Biochemist: What is the target, and where does the binder sit?

Structural biologist: It is an Apea-like HEPN domain-containing protein from a Bacteroidota bacterium, possibly just one domain of it. The site is mostly helical, with aromatic and aliphatic side chains bordered by charged ones. Every structure and every effect on binding here is a computational prediction, not an experimental measurement.

Biochemist: The target sequence is: MDYNIFIKEWVKRSERKEGEDFIDIGDKFISLWIAFNAWLKSQFGENKYDCDLKNDLISFSPMEDVFNEFKNNNKELDRLRNYKVKNMKFPEDESKKKSYNGSFSLLIEVLYEIRCNLFHGRKDLNSDDQIDKELVELAYKILSPLFKKYLEIYNFNLL

The starting design, a 65-residue minibinder, is: MEISDELVRELARIDFDMGDEDGFFIRFLIEAFINPDLTLEEIFSEVEDEVPEEYKDEIRRLLEN

The two are predicted to dock like this:
Amino acid sequence: MDYNIFIKEWVKRSERKEGEDFIDIGDKFISLWIAFNAWLKSQFGENKYDCDLKNDLISFSPMEDVFNEFKNNNKELDRLRNYKVKNMKFPEDESKKKSYNGSFSLLIEVLYEIRCNLFHGRKDLNSDDQIDKELVELAYKILSPLFKKYLEIYNFNLL
Amino acid sequence: MEISDELVRELARIDFDMGDEDGFFIRFLIEAFINPDLTLEEIFSEVEDEVPEEYKDEIRRLLEN
Repeated sequence: MDYNIFIKEWVKRSERKEGEDFIDIGDKFISLWIAFNAWLKSQFGENKYDCDLKNDLISFSPMEDVFNEFKNNNKELDRLRNYKVKNMKFPEDESKKKSYNGSFSLLIEVLYEIRCNLFHGRKDLNSDDQIDKELVELAYKILSPLFKKYLEIYNFNLL
Repeated sequence: MEISDELVRELARIDFDMGDEDGFFIRFLIEAFINPDLTLEEIFSEVEDEVPEEYKDEIRRLLEN
């Protein structure tokens, strides 16, 4: 199946909301993730589980190369270093928290954990919990330009 | 037919609760995109085969309103 138009439309949808509350930031990230997950399935296999897609992505040089262009002058990545992201299944276990350390692999791990925490419903999108809002906002502000730059370079006809 | 942000949030939660790795959510959204003249209930009927029975009723209720 050709996912290209679907991916383009959901990226555009993620950009529509201008609000800064948690509901709007959450909706932007969810829309972006839908596009990104469709791309992952189109790239690595439609029947793969999230853990397999994540591992495939971690080893996928074209996306890592785009990340390496961004990482030295990206304030959102610098801010992400200051967070320990809780594990969805064991949120009180400090030893299971993940931190971005500058590597592509840990960026992907952290992004997946933020998505899991959001989708699991552990946090109400109507909540003003500033720490969770900031994590979702950072995830969006990092993934959106990373993914769009990848598409621009490798799938120009999508844009 | 454009699916609402509220419905997207609820379907994302349900897909994750089911074990989000199966791809129902993405399949459903793609089929809705391809078939703009079908109702969401009609589209769900075409992709529901891999959804566990305990979640089918919840999804159908969401799609009705």

What does Ser4→Asn + Phe16→Ala + Glu21→Asp + Ile34→Val do to the binder?

Structural biologist: It ranks about the same, so the start remains our working design. In the first helix, Ala16 keeps the phenylalanine's contacts with target Phe119 and His120 but loses Met88 and Cys116. Loop residue Asp21 sits near the like charge of target Asp50. New packing may compensate: Val34 against target Met1, and Phe25 against target Phe119.

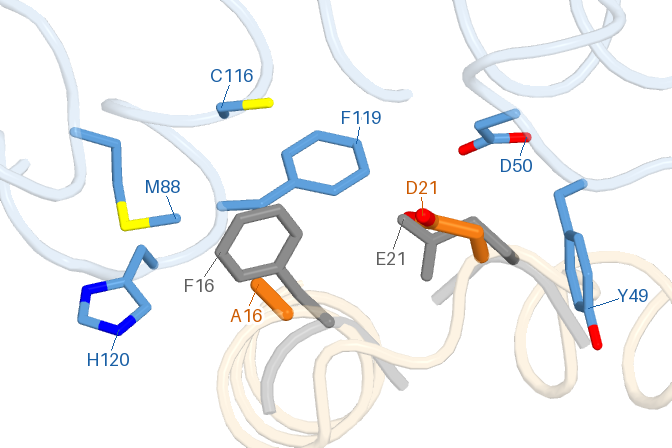
Phe16→Ala and Glu21→Asp near target Tyr49, Asp50, Phe119 and His120, with old side chains gray, new ones orange and target residues blue. Each close-up shows one of several predicted models, with close polar atoms joined by dashes; the description keeps to bonds found in a majority of the models.

Biochemist: What about Glu2→Gln + Val8→Trp + Arg9→Pro?

Structural biologist: That ranks far lower, and the binder sits differently. Val8 rests on target Trp10, whereas Trp8 lies against target Trp33, Ile34, Asn37 and Phe119. Arg9's salt bridge to target Asp27 disappears. A bulky ring and a helix-disrupting proline could each upset the first helix's fit.

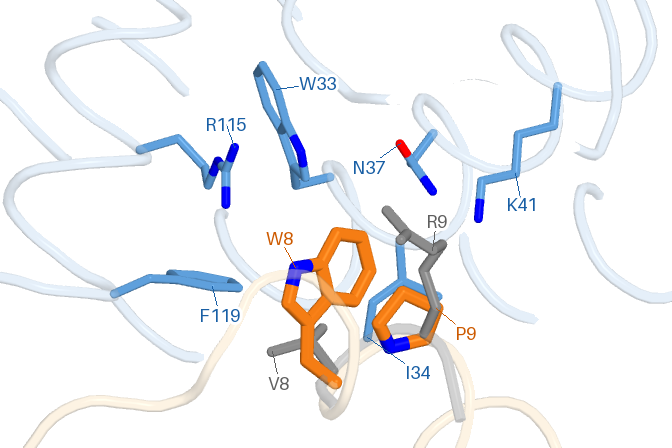
Val8→Trp and Arg9→Pro near target Trp33, Ile34, Lys41 and Phe119, with the old binder laid onto the new pose.

Biochemist: And Ser4→Glu + Asp22→Phe?

Structural biologist: The calculation strongly disfavors it and cannot place the binder reliably. Both positions are in loops. Ser4 only grazes target Arg13 and Asp22 has no consistent partner, so the contacts don't explain this result.

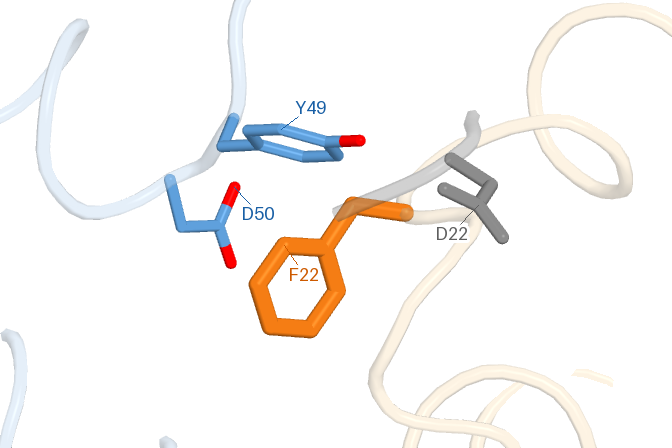
Asp22→Phe near target Tyr49 and Asp50, with the variant laid onto the earlier design's pose.

Biochemist: How does Ile26→Met + Ile34→Glu fare?

Structural biologist: It is predicted to bind better and becomes the working design. In the second helix, Met26 keeps the contacts with target Ile34, Asn37 and Ala38 and adds Phe6 and Lys41, plausibly because it is longer and more flexible. Glu34 rests against target Met1, which the isoleucine only brushes. Binder Asp22 also gains a hydrogen bond to target Asn37 and a salt bridge to Arg115. Neither mutation can take sole credit.

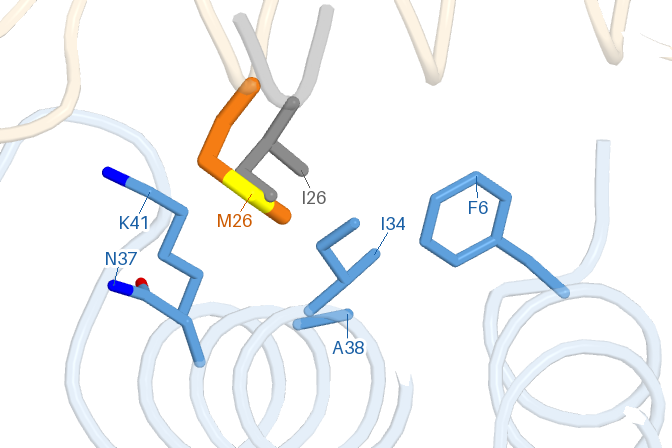
Ile26→Met among target Phe6, Ile34, Asn37, Ala38 and Lys41.

Biochemist: What comes of Phe16→Tyr + Ile30→Phe + Phe33→His + Leu38→Ala?

Structural biologist: This step ranks higher, and all four mutations carry forward. Ile30 touches target Tyr3 and Phe6, and the broader Phe30 also reaches Met1, Ala38 and Lys41. His33 retains the ring packing against target Ile5 and Phe6, adds Met1 and hydrogen-bonds to Glu9. Tyr16 loses target Met88, while loop position 38 stays off the interface. The gain probably comes from the second helix, though no mutation is isolated.

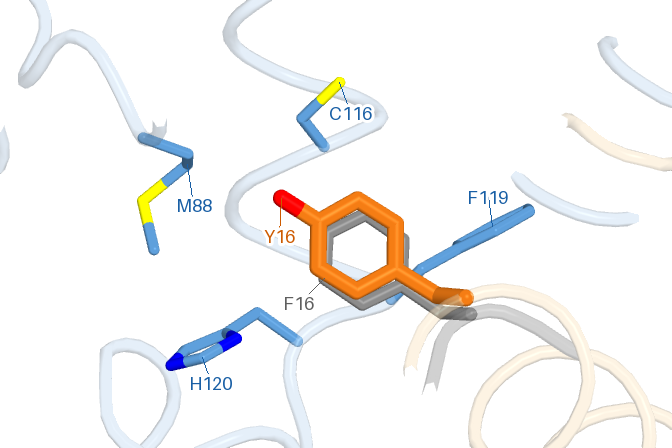
Phe16→Tyr beside target Met88, Cys116, Phe119 and His120.

Biochemist: And Glu2→Gln + Arg9→Lys + Ala12→Arg + Glu21→Arg?

Structural biologist: It scores far below the working design, with no dependable placement. Glutamine cannot reproduce Glu2's salt bridges to target Arg13 and Arg16, and lysine may match target Asp27 less well than Arg9 does. Little Ala12 lies against target Phe119, where arginine might not fit.

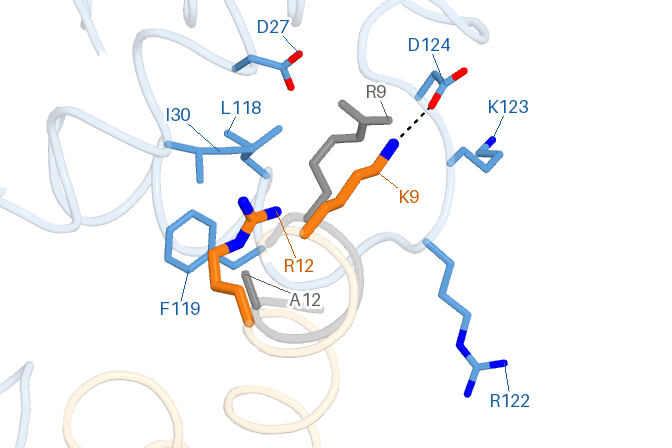
Arg9→Lys and Ala12→Arg near target Asp27, Ile30, Phe119 and Arg122.

Biochemist: What does Glu21→Lys + Gly23→Gln do?

Structural biologist: Predicted binding hardly changes, so neither is kept. Lys21 still lies against target Tyr49 and Asp50 but loses the hydrogen bond to Asp50's backbone. Unlike glycine, Gln23 hydrogen-bonds to target Lys41 and the Asn47 backbone and touches Tyr49. The gains and the loss may cancel.

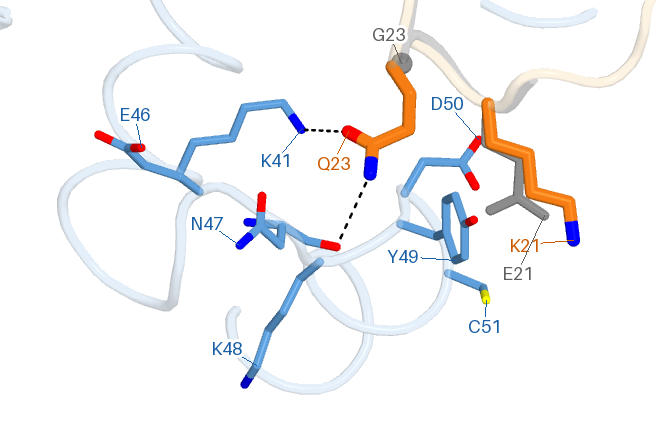
Glu21→Lys and Gly23→Gln beside target Lys41, Asn47, Tyr49 and Asp50.

Biochemist: How about Val8→Tyr + His33→Tyr?

Structural biologist: The pair is predicted to diminish binding sharply, and the binder's position becomes uncertain. Tyrosine may be too large where Val8 meets target Trp10, and replacing His33 may cost its hydrogen bond to target Glu9.

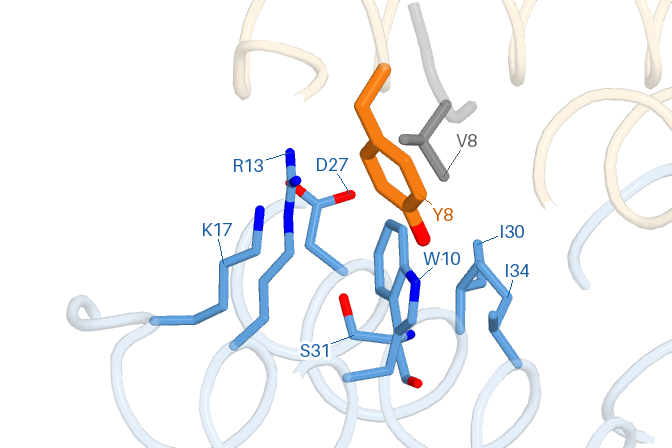
Val8→Tyr near target Trp10, Arg13, Asp27 and Ile30.

Biochemist: And Asp5→Gln + Val8→Met + Phe25→Val?

Structural biologist: That ranks far lower. Asp5's salt bridges to target Arg13 and Lys17 give way to hydrogen bonds with target Arg13 and Ser31. Phe25 spans target Ile34 and Phe119, but the shorter valine holds neither. Met8 adds target Ile30 and Ile34, apparently without making up for those losses.

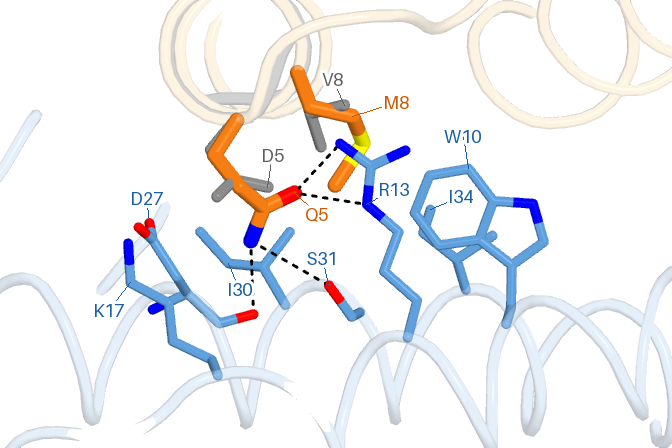
Asp5→Gln and Val8→Met near target Trp10, Arg13, Lys17, Ile30 and Ser31.

Biochemist: What happens with Ser4→Phe + Arg9→Gln + Glu21→Lys + Leu29→Ile?

Structural biologist: It is predicted to bind much worse, and no trustworthy arrangement emerges. Gln9 lacks the charge to pair with target Asp27, and isoleucine's branching may spoil Leu29's fit against target Phe6 and Ile34. Lys21 is a weaker suspect, since it is tolerated alongside Gln23.

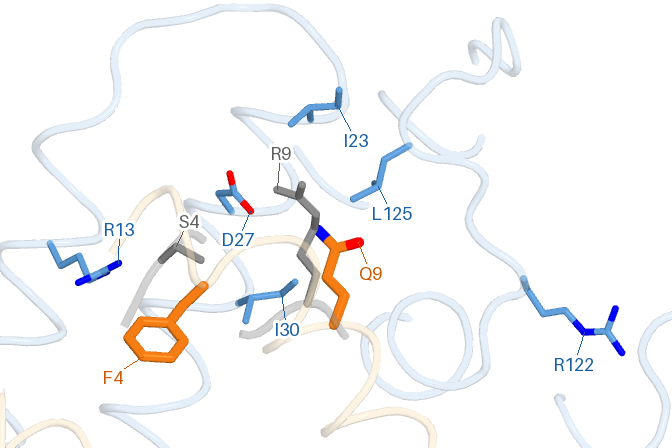
Arg9→Gln and Ser4→Phe near target Arg13, Ile23, Asp27 and Leu125.

Biochemist: And Glu2→Thr + Asp5→Asn + Arg9→Glu + His33→Tyr?

Structural biologist: The calculation heavily disfavors it. Positions 2 and 5 lose their salt bridges to the target's basic patch. Glu9 finds target Arg122 but sits near Asp24 and Asp27, which probably repel it. Tyr33 hydrogen-bonds to the target's Asp2 backbone instead of the target's Glu9. Poorer charge matching is a likely cause.

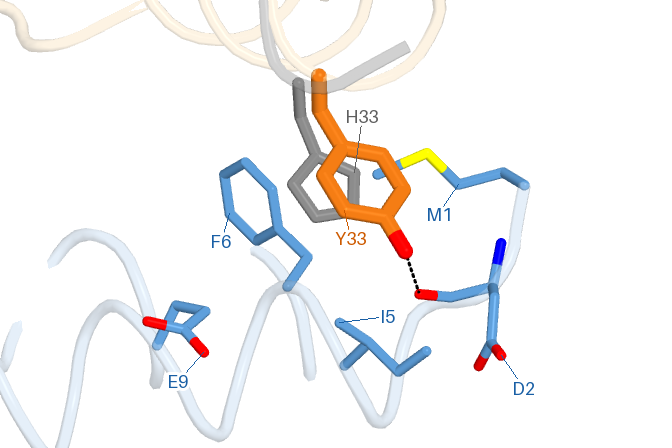
His33→Tyr beside target Met1, Asp2, Ile5, Phe6 and Glu9.

Biochemist: Where does Ile3→Phe + Phe25→Met + Met26→Gln land?

Structural biologist: It scores below the working design. Phe3 keeps the backbone hydrogen bond to target Arg13 and adds packing against Trp10, while Met25 retains target Ile34 and Phe119. Gln26 hydrogen-bonds to the target's Ile34 backbone but loses Phe6, Asn37 and Ala38, suggesting that a polar amide suits this largely nonpolar spot poorly. Binder Glu21 also lets go of target Asp50.

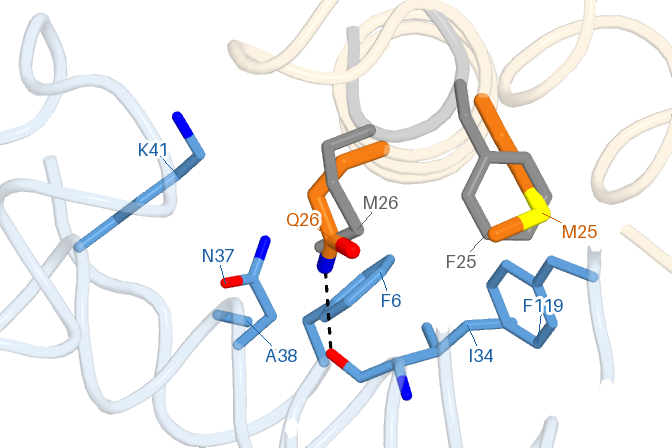
Met26→Gln and Phe25→Met among target Phe6, Ile34, Lys41 and Phe119.

Biochemist: What about Arg9→His + Phe30→Tyr + His33→Ile?

Structural biologist: It ranks much lower. His9 contacts target Ile30, Leu118 and Arg122, but the Asp27 salt bridge is gone. Tyr30 hydrogen-bonds to the target's Asp2 backbone while leaving Tyr3, Ala38 and Lys41, and Ile33's side chain cannot hydrogen-bond to target Glu9. The new contacts seem poor substitutes for the old.

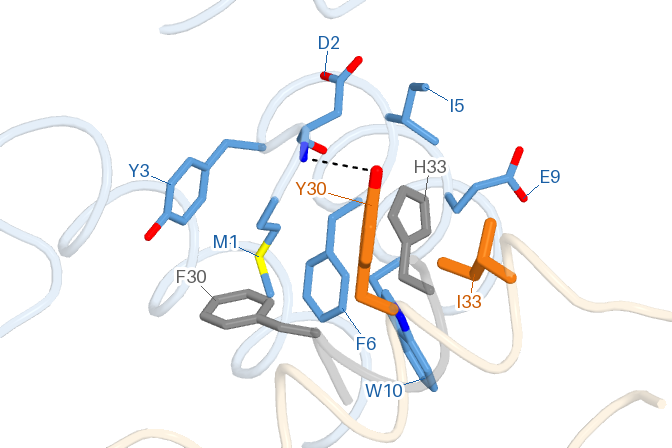
Phe30→Tyr and His33→Ile near target Met1, Asp2, Tyr3, Phe6 and Glu9.

Biochemist: And Asp5→Glu + Tyr16→Phe + Phe30→Glu?

Structural biologist: This step is predicted to diminish binding. Glu30 keeps only target Met1 and Phe6, putting a charge where a ring packs broadly. Glu5 pairs with target Lys17 but no longer Arg13. Phe16 regains target Met88, so the other two mutations look likelier causes.

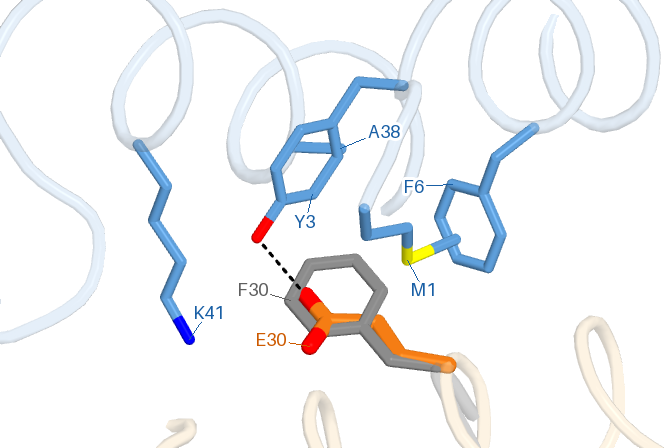
Phe30→Glu among target Met1, Tyr3, Phe6, Ala38 and Lys41.

Biochemist: How does Arg13→Met + Glu34→Lys compare?

Structural biologist: It scores about level, and the working design stays. Binder Arg13 only skims target Phe119, whereas methionine settles against it and Arg122. Position 34 touches target Met1 with either charge. Two losses may offset the added packing: Phe25's contact with target Phe119, and His33's hydrogen bond to target Glu9.

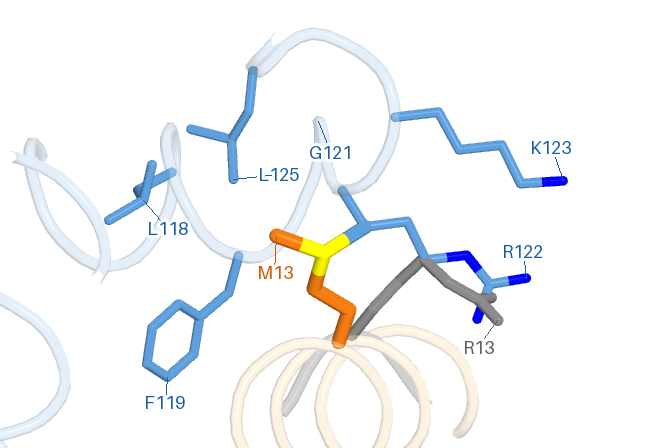
Binder Arg13→Met near target Phe119, Gly121 and Arg122.

Biochemist: And Asp20→Pro + Asp22→Ser + Gly23→Gln?

Structural biologist: It is favored by the calculation and becomes the working design. Gln23, early in the second helix, adds hydrogen bonds to target Lys41 and the Lys48 backbone, and binder Arg27 gains one to target Asn47. Ser22 gives up aspartate's links to target Asn37 and Arg115, but removes a negative charge beside Asp50. Pro20 only brushes target Tyr49 and Asp50 and may stiffen the loop. Since Gln23 brings no net gain alongside Lys21, its surroundings may matter.

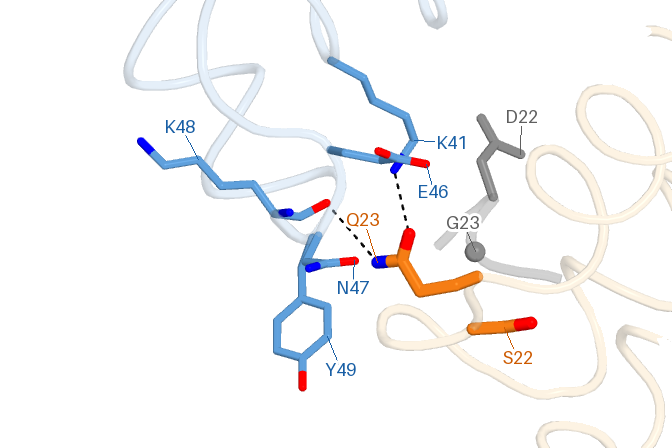
Asp22→Ser and Gly23→Gln near target Lys41, Asn47 and Lys48, with the old binder laid onto the new pose.

Biochemist: Which design is best overall?

Structural biologist: That one, which ranks far higher than the start and has a confidently predicted interface. It carries Phe16→Tyr + Asp20→Pro + Asp22→Ser + Gly23→Gln + Ile26→Met + Ile30→Phe + Phe33→His + Ile34→Glu + Leu38→Ala.

Its sequence is: MEISDELVRELARIDYDMGPESQFFMRFLFEAHENPDATLEEIFSEVEDEVPEEYKDEIRRLLEN

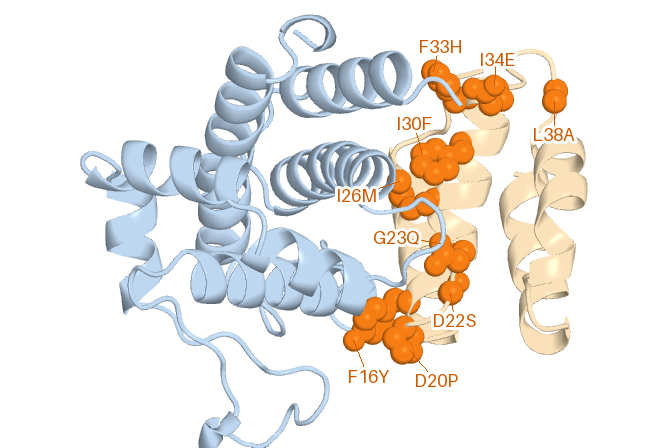
The whole final complex, with the target pale blue, the binder pale orange and side chains that differ from the start as orange spheres.

Biochemist: So what does this target want from a binder?

Structural biologist: The predictions favor matched charges near the binder's N-terminus: acidic Glu2 and Asp5 facing target Arg13, Arg16 and Lys17, and Arg9 facing target Asp27. Small Ala12 and aromatic Tyr16 cover target Phe119, although the ring at 16 may be dispensable.

Along the second helix, they favor hydrophobic Phe25, Met26, Leu29 and Phe30 over the surface around target Phe6, Ile34 and Ala38. Hydrogen-bonding side chains flank that patch, with Gln23 and Arg27 toward target Lys41 and the neighboring loop, and His33 toward target Glu9.

Designs that replace Arg9 or Asp5, enlarge Val8, or make position 26 or 30 more polar all rank lower. Those mutations always come with others, so the individual blame is inferred, but the predictions favor avoiding them.